A binder for this site on the YtzH-like protein of Bacillus taeanensis has to deal with two kinds of chemistry at once. One part is crowded with acidic side chains, which are costly to take out of water unless they are offered new partners. Another is greasy, lined with leucines and an isoleucine, with polar groups close by. Every structure and outcome described here is computed, and none has been measured.

The target sequence is: MNKYNLKKGVHFMPINNQDKIKLLHDLLEDHQLDCCGTASECEQIARLALSLIENGQLNYETNEILSQIKEYSISGSSHAELDTHIKNNQQYLTGWVSSLDQLT

The starting design, an 81-residue helical minibinder, is: SVDEFIDELGDKYLKDSEKHLEKLGKEKGKARGARRAERVAFFKAFLKDQFKDIKDPEEARKAIIDFIKKEGAFFQQFLKN

At the start, the binder's R32, R35, R36 and R39, all on helix 2, face the target's acidic D30, D34 and E41. Binder phenylalanines at 43, 46, 67, 74 and 75 gather around the target's I15 and L23, while binder helix 4 makes hydrogen bonds to the target's S40, Q44 and R47. Each candidate is made from the running best, initially this design, and compared with it.

The R32W/D53N form of the binder is predicted to grip the target less tightly. R32 forms salt bridges with the target's D34 and E41 and a hydrogen bond to its C36 backbone, whereas the neutral tryptophan only grazes the acids. Position 53 stays out of the interface, so the lost charge pairing is the likelier cause. The starting design remains the running best.

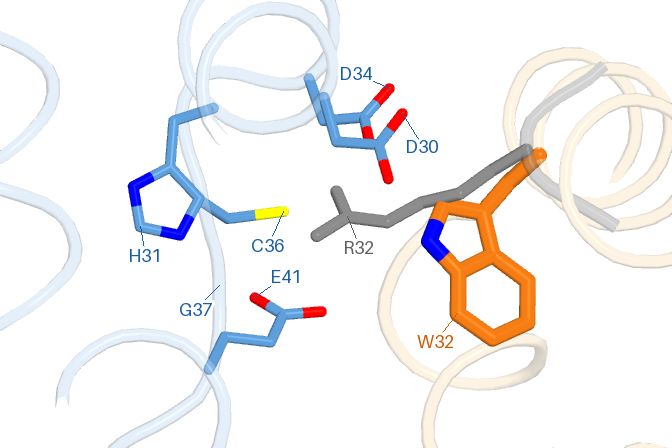
R32W beside target D30, H31, D34, C36, G37 and E41, with the old side chain in gray, the new one in orange and target residues in blue. Each close-up shows one of several predicted models, with close polar atoms joined by dashes; the text counts only contacts that most of the models share.

With D49E/Q76H in place, the binder is predicted to outperform the running best. Histidine keeps the glutamine's hydrogen bonds to the target's S40 and R47, still lies against Q44, and also reaches E43. Elsewhere, binder H20 gains a hydrogen bond to the target's G37 backbone. Position 49 makes no lasting contact, so a ring that adds surface while keeping polar partners is a plausible explanation, though neither edit is tested alone. Both are carried forward.

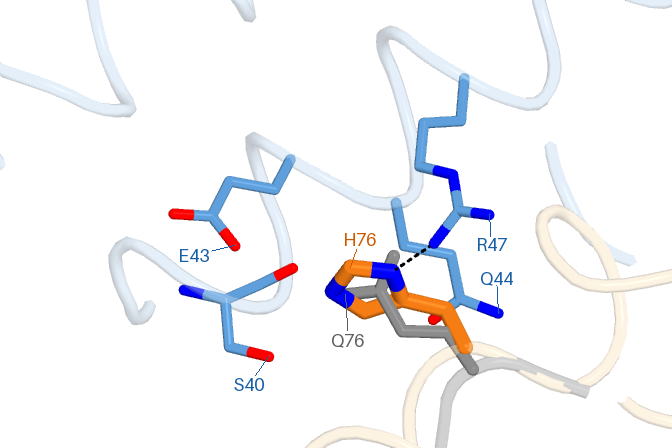
Q76H with the target's S40, E43, Q44 and R47.

E71Q/Q77P — predicted call: far worse. Q71 still bonds to the target's I15 backbone but loses the salt bridge to K20. Proline cannot reproduce Q77's hydrogen bonds to the target's S40 and Q44, and the binder's neighboring H76 lets go of S40 too. Since proline lacks a backbone NH, it may also unsettle helix 4. The pair is dropped.

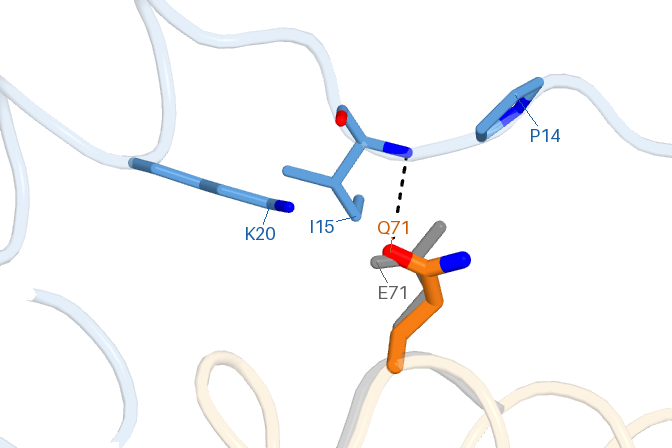
E71Q near the target's P14, I15 and K20.

The E71Q/G72P form is expected to hold the target far less tightly, and is set aside. This time Q71 loses both the salt bridge to the target's K20 and the hydrogen bond to its I15 backbone. Position 72 only skims the target's R47 with either residue. Replacing flexible glycine with rigid proline may constrain the turn into helix 4 and misplace its neighbor.

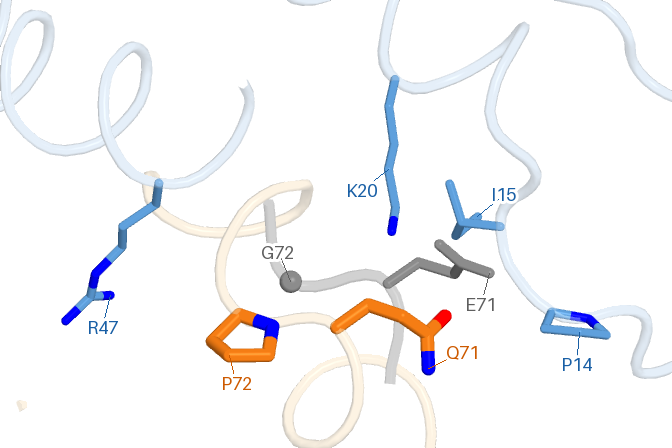
E71Q and G72P with target residues P14, I15, K20 and R47.

Carrying R39K/K80M, the binder falls far short of the running best in the prediction. Lysine at 39 preserves the salt bridge to the target's D30, but methionine at 80 gives up the one to E43. The binder's A73 and H76 also lose hydrogen bonds, to the target's Q44 and S40 respectively. The visible damage centers on helix 4, though the lysine may share the blame. Neither edit stays.

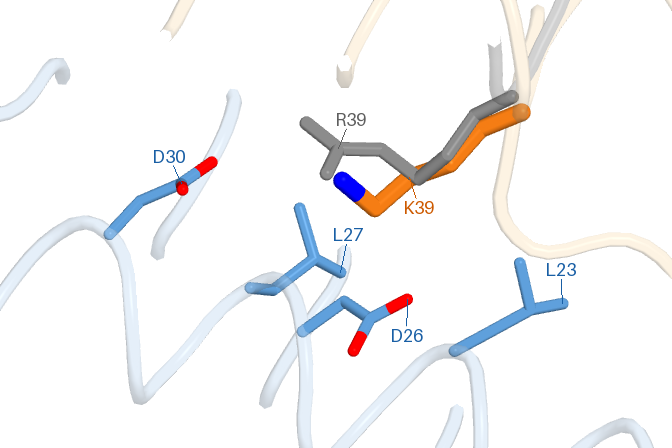
R39K among the target's L23, D26, L27 and D30.

H20F/Q77M — predicted call: no real difference. F20 trades a hydrogen bond to the target's G37 backbone for contact spanning C36, G37 and T38. M77 gives up the hydrogen bonds to the target's S40 and Q44. A gain may be offsetting a loss, or neither position may matter much; the second reading would point to proline itself as the trouble in Q77P. The running best is unchanged.

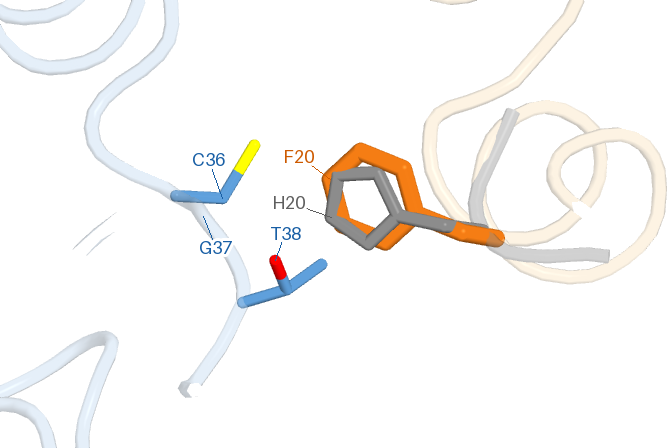
H20F next to the target's C36, G37 and T38.

The F42W/F46I form is modelled as gripping the target more tightly. F42 has no lasting contact, but the larger tryptophan reaches the target's D19, K22 and L23, where a broad ring can cover the leucine and the lysine's hydrocarbon stem. I46 only brushes the target's I15, which F46 rested against. The new tryptophan surface probably drives the gain, although the smaller isoleucine could help make room. Both edits join the running best.

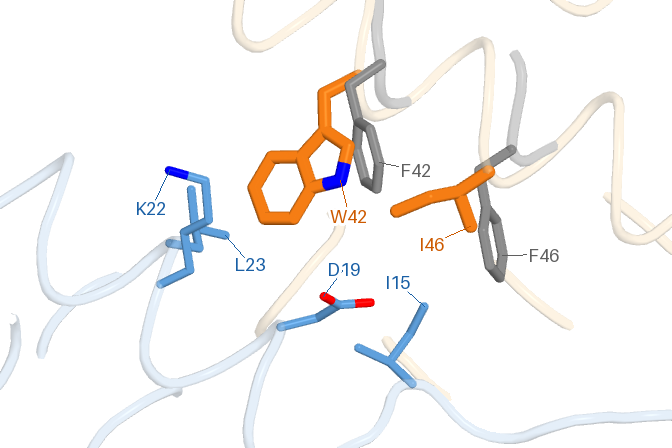
F42W and F46I with the target's I15, D19, K22 and L23.

With W42R/A73P, the binder is expected to underperform the running best. R42 finds a salt bridge with the target's D26 but abandons the tryptophan's contacts with D19, K22 and L23. P73 keeps alanine's interactions and adds the target's S51. This suggests that the new charge pair is a poor trade for aromatic coverage, though proline may carry its own cost. The edits are discarded.

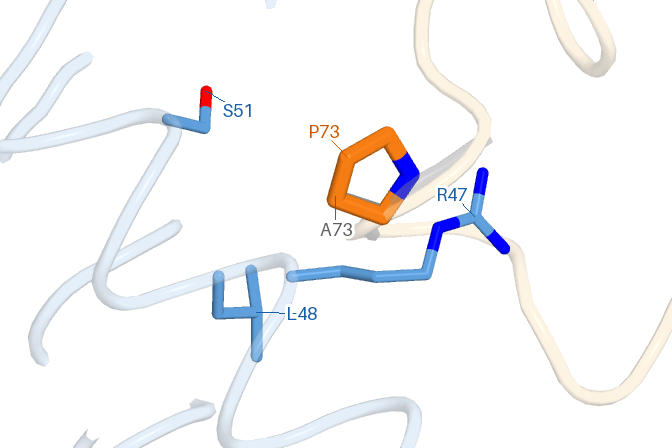
A73P beside the target's R47, L48 and S51.

A73L/F74P — computed call: far worse. A73 normally sits against the target's R47 and L48, and F74 spans its I15, D19, K20 and L23, with both backbones hydrogen-bonded to Q44. Now those bonds are gone and the binder settles in a different position, with L73 on the target's I15 and binder W42 and F43 off L23. Extra bulk at 73 and the missing ring at 74 could each be responsible. Neither is kept.

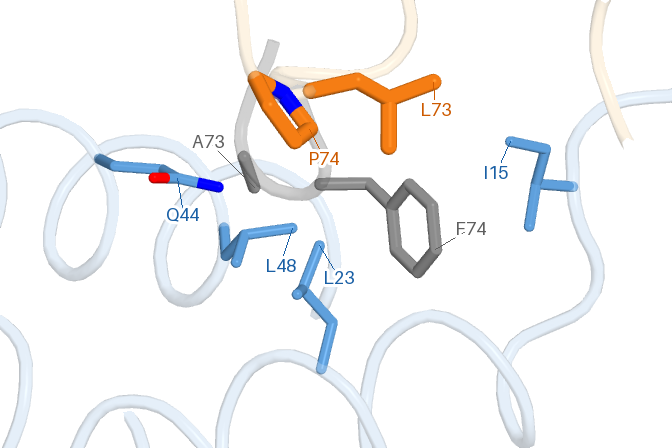
F74P and A73L with target I15, L23, Q44 and L48, the old binder overlaid on the new pose.

The Q50L/F74I form has a far weaker predicted grip and goes no further. Leucine cannot make Q50's hydrogen bond to the target's M13 backbone. I74 keeps the backbone bond to the target's Q44 but no longer reaches D19 or L23, and binder E71 loses its polar links to the target's I15 and K20. Being hydrophobic seems insufficient at either position.

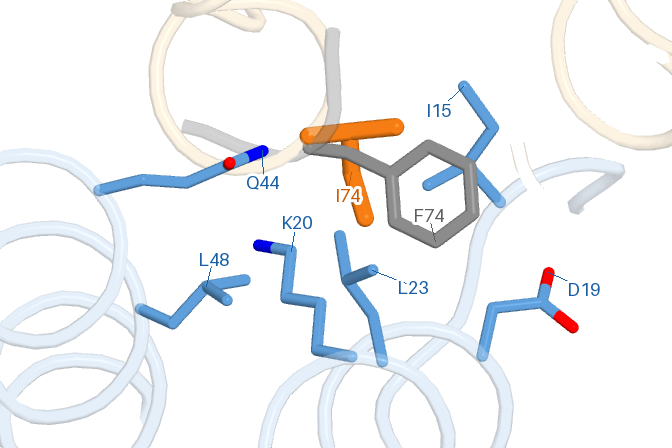
F74I among the target's I15, D19, K20, L23, Q44 and L48.

Once F43H/F67Y is introduced, the modelled binder trails the running best by a wide margin. H43 still meets the target's L23, but puts a polar ring against a greasy side chain. Y67 leaves the target's I15, and the binder's E71 and A73 lose hydrogen bonds to target I15 and Q44. Added polarity may disrupt this hydrophobic cluster, though the comparison cannot separate the edits. Both are dropped.

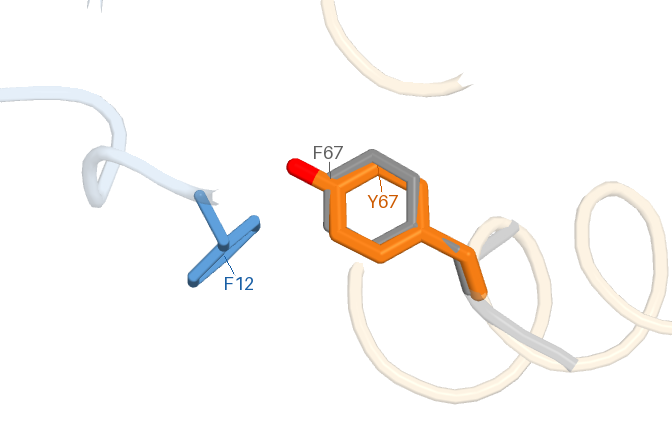
F67Y and the target's F12, with the old binder superimposed on the new pose.

R39Y/F74Y — predicted call: far worse. Y39 exchanges the salt bridge to the target's D30 for a hydrogen bond to D26. Y74 leaves the target's D19 and K20 and touches L48, while the binder moves and its W42 comes off target K22 and L23. The hydroxyl may fit poorly where phenylalanine sat, but the lost charge at 39 is an equally reasonable suspect. The running best stands.

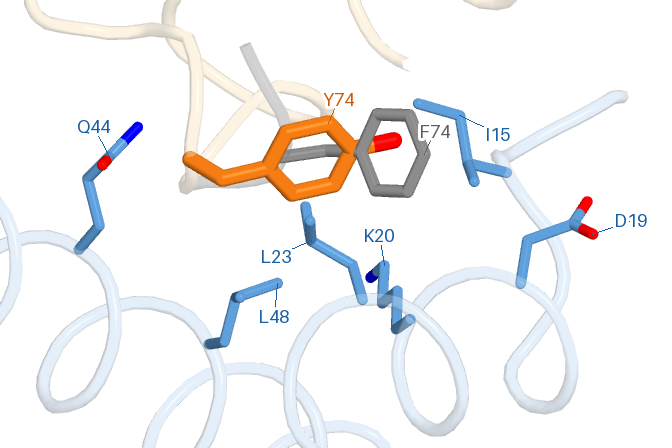
F74Y with target residues I15, D19, K20, L23, Q44 and L48.

The L24E/R35M form is computed to grip less tightly. E24 gives up leucine's contact with the target's C36, and methionine cannot replace R35's salt bridges to target D30 and D34. Binder H20 also slips off the target's G37 and T38. Both edits make the binder more negative beside an acidic surface, which probably hurts, and neither is retained.

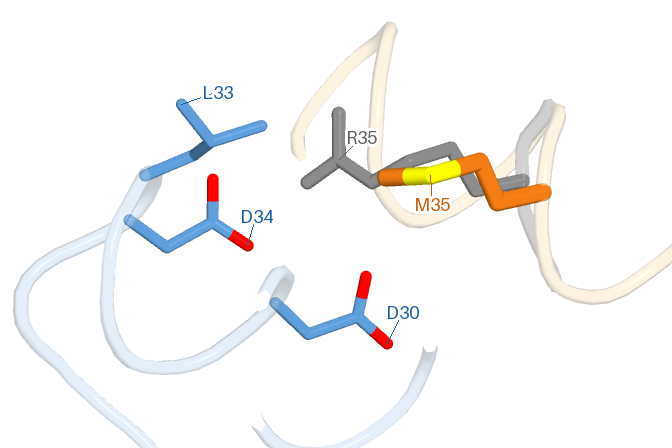
R35M near the target's D30, L33 and D34.

With F67Y/E71Q in place, the binder is predicted to roughly match the running best. Y67 now rests against the target's F12 and hydrogen-bonds to its M13 backbone. Q71 loses the salt bridge to the target's K20 but keeps the bond to I15. Each edit appeared earlier in a much poorer candidate, so those drops may owe more to the partner edits, or the tyrosine may be compensating here. The running best stays as it is.

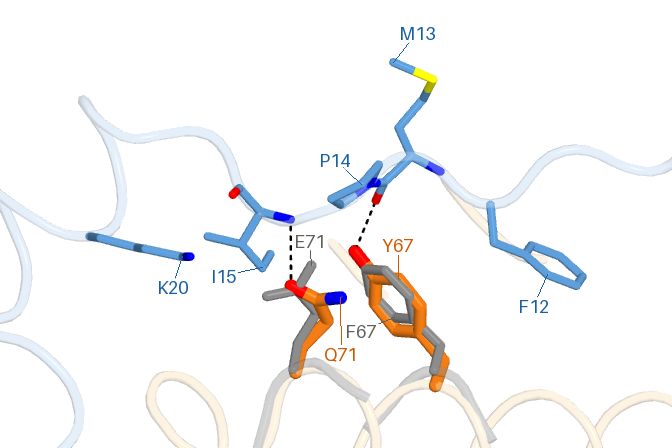
E71Q and F67Y with the target's F12, M13, P14, I15 and K20.

K28E/K70Q — expected call: about the same. E28 eases away from the target's D34, Q70 picks up contact with target F12, and binder R32 loses its salt bridge to target D30. Reversing a charge beside an acid might seem costly, but K28 had no salt bridge to lose, which may explain the tolerance. The edits are not adopted.

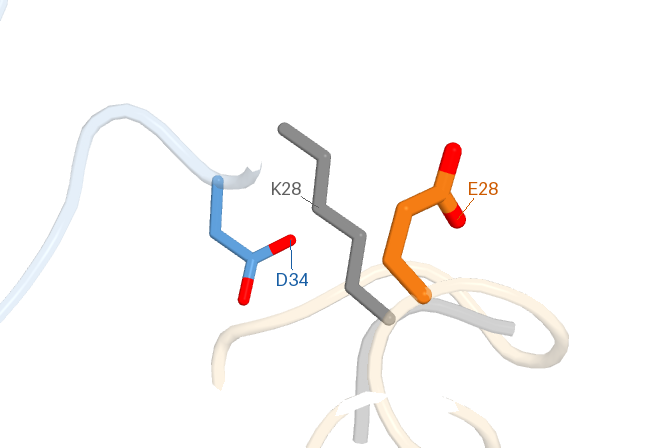
K28E beside the target's D34.

The G72F/A73Y form is predicted to grip far less tightly. F72 reaches the target's I15 and L23, while Y73 leaves L48 and touches E43. The binder is displaced, and its distant H20 loses the target's G37 and T38. Large rings in place of tiny residues apparently cannot be accommodated in the original arrangement, so the new contacts come at a price. The pair is rejected.

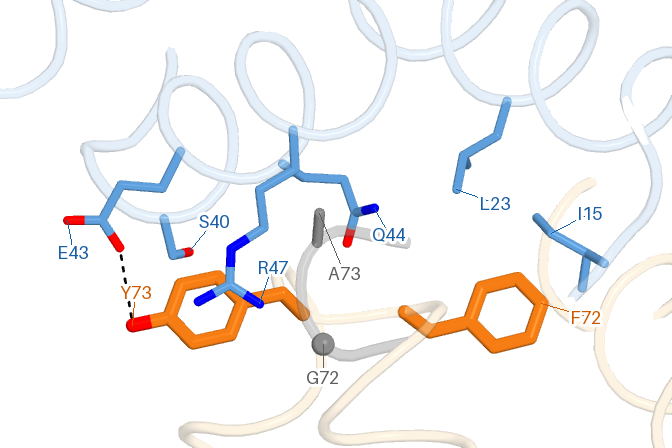
A73Y and G72F with target I15, L23, S40, E43, Q44 and R47, the old binder overlaid on the new pose.

Given R39N/I46L, the binder is expected to do worse than the running best. The short, neutral asparagine still touches the target's L23 but loses the salt bridge to D30. L46, like isoleucine, hardly engages the target. Binder R35 also loses target D34, and W42 leaves target K22 and L23, so the cost may be spread along helix 2. Neither edit is carried on.

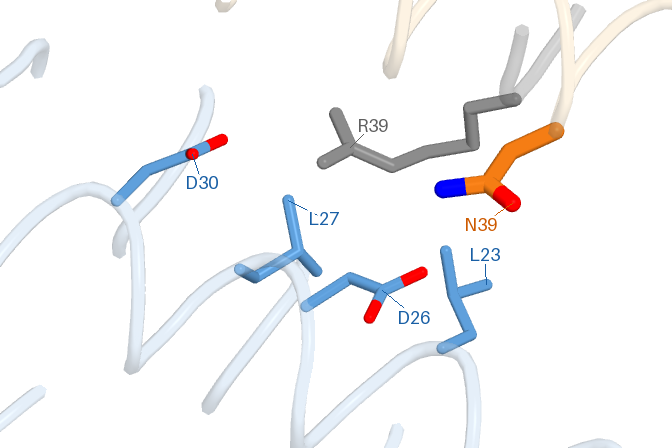
R39N with the target's L23, D26, L27 and D30.

A73M/F74W — modelled call: far worse. M73 moves to the target's I15 and L23, territory that F74 occupied, and W74 ends up against L23 and L27. Both backbone hydrogen bonds to the target's Q44 vanish, and binder F75 loses target I15. The larger pair seems to push helix 4 out of its seat, and is not kept.

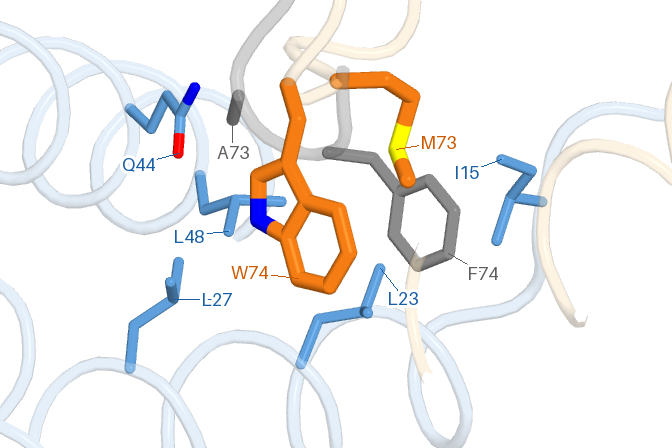
F74W and A73M with target I15, L23, L27, Q44 and L48, the old binder superimposed on the new pose.

The A73T/F74I form has a far looser computed hold on the target. T73 leaves the target's R47 and L48 for I15, and I74 retains only L23. The backbone bonds to the target's Q44 disappear again, and binder H76 loses target S40 and Q44. Both new side chains branch close to the backbone, which may suit this snug helix start poorly. These edits are dropped too.

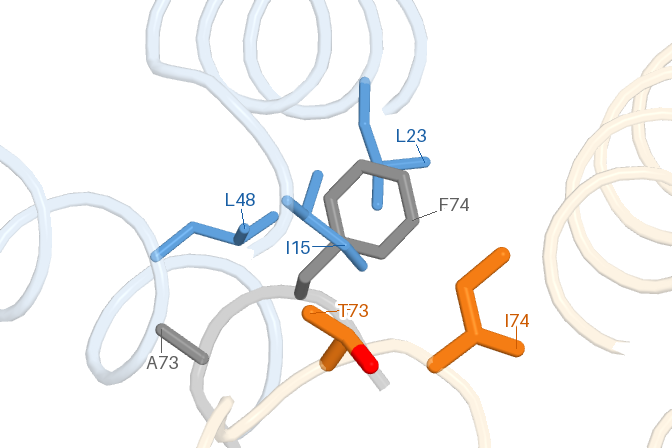
F74I and A73T with target I15, L23 and L48, the old binder overlaid on the new pose.

The best design overall is therefore the start plus F42W/F46I/D49E/Q76H. It is predicted to bind better than the starting design, and its interface is modelled with confidence.

Its sequence is: SVDEFIDELGDKYLKDSEKHLEKLGKEKGKARGARRAERVAWFKAILKEQFKDIKDPEEARKAIIDFIKKEGAFFHQFLKN

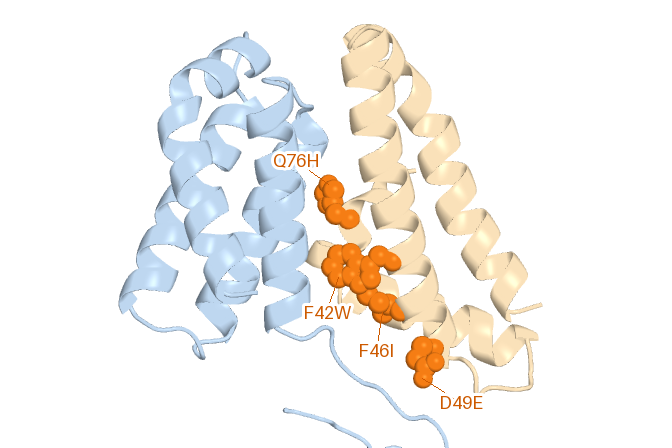
The final complex, with the target in pale blue, the binder in pale orange and the side chains that differ from the start as orange spheres.

The predictions favor a binder that gives each part of this site its own chemistry. For the target's D30, D34 and E41, they favor arginines at binder positions 32, 35 and 39, alongside the never-edited R36. For the greasy patch around the target's I15 and L23, they favor phenylalanine at binder 74 and 43 and a broad tryptophan at 42. Every candidate that replaces F74 fares far worse, although each carries a second edit.

The predictions also favor small residues at binder 72 and 73, which appear to let the helix 4 backbone meet the target's Q44. Around that core, they favor hydrogen-bonding side chains at binder 50 and 71 for the target's exposed backbone, histidine at 76 for its S40 and R47, and lysine at 80 for its E43. Binder positions 20, 28 and 70 look more forgiving. The changes to avoid are stripping charge from the arginines, crowding the start of helix 4 or putting proline in it, and swapping F74 for another side chain merely because it too is hydrophobic.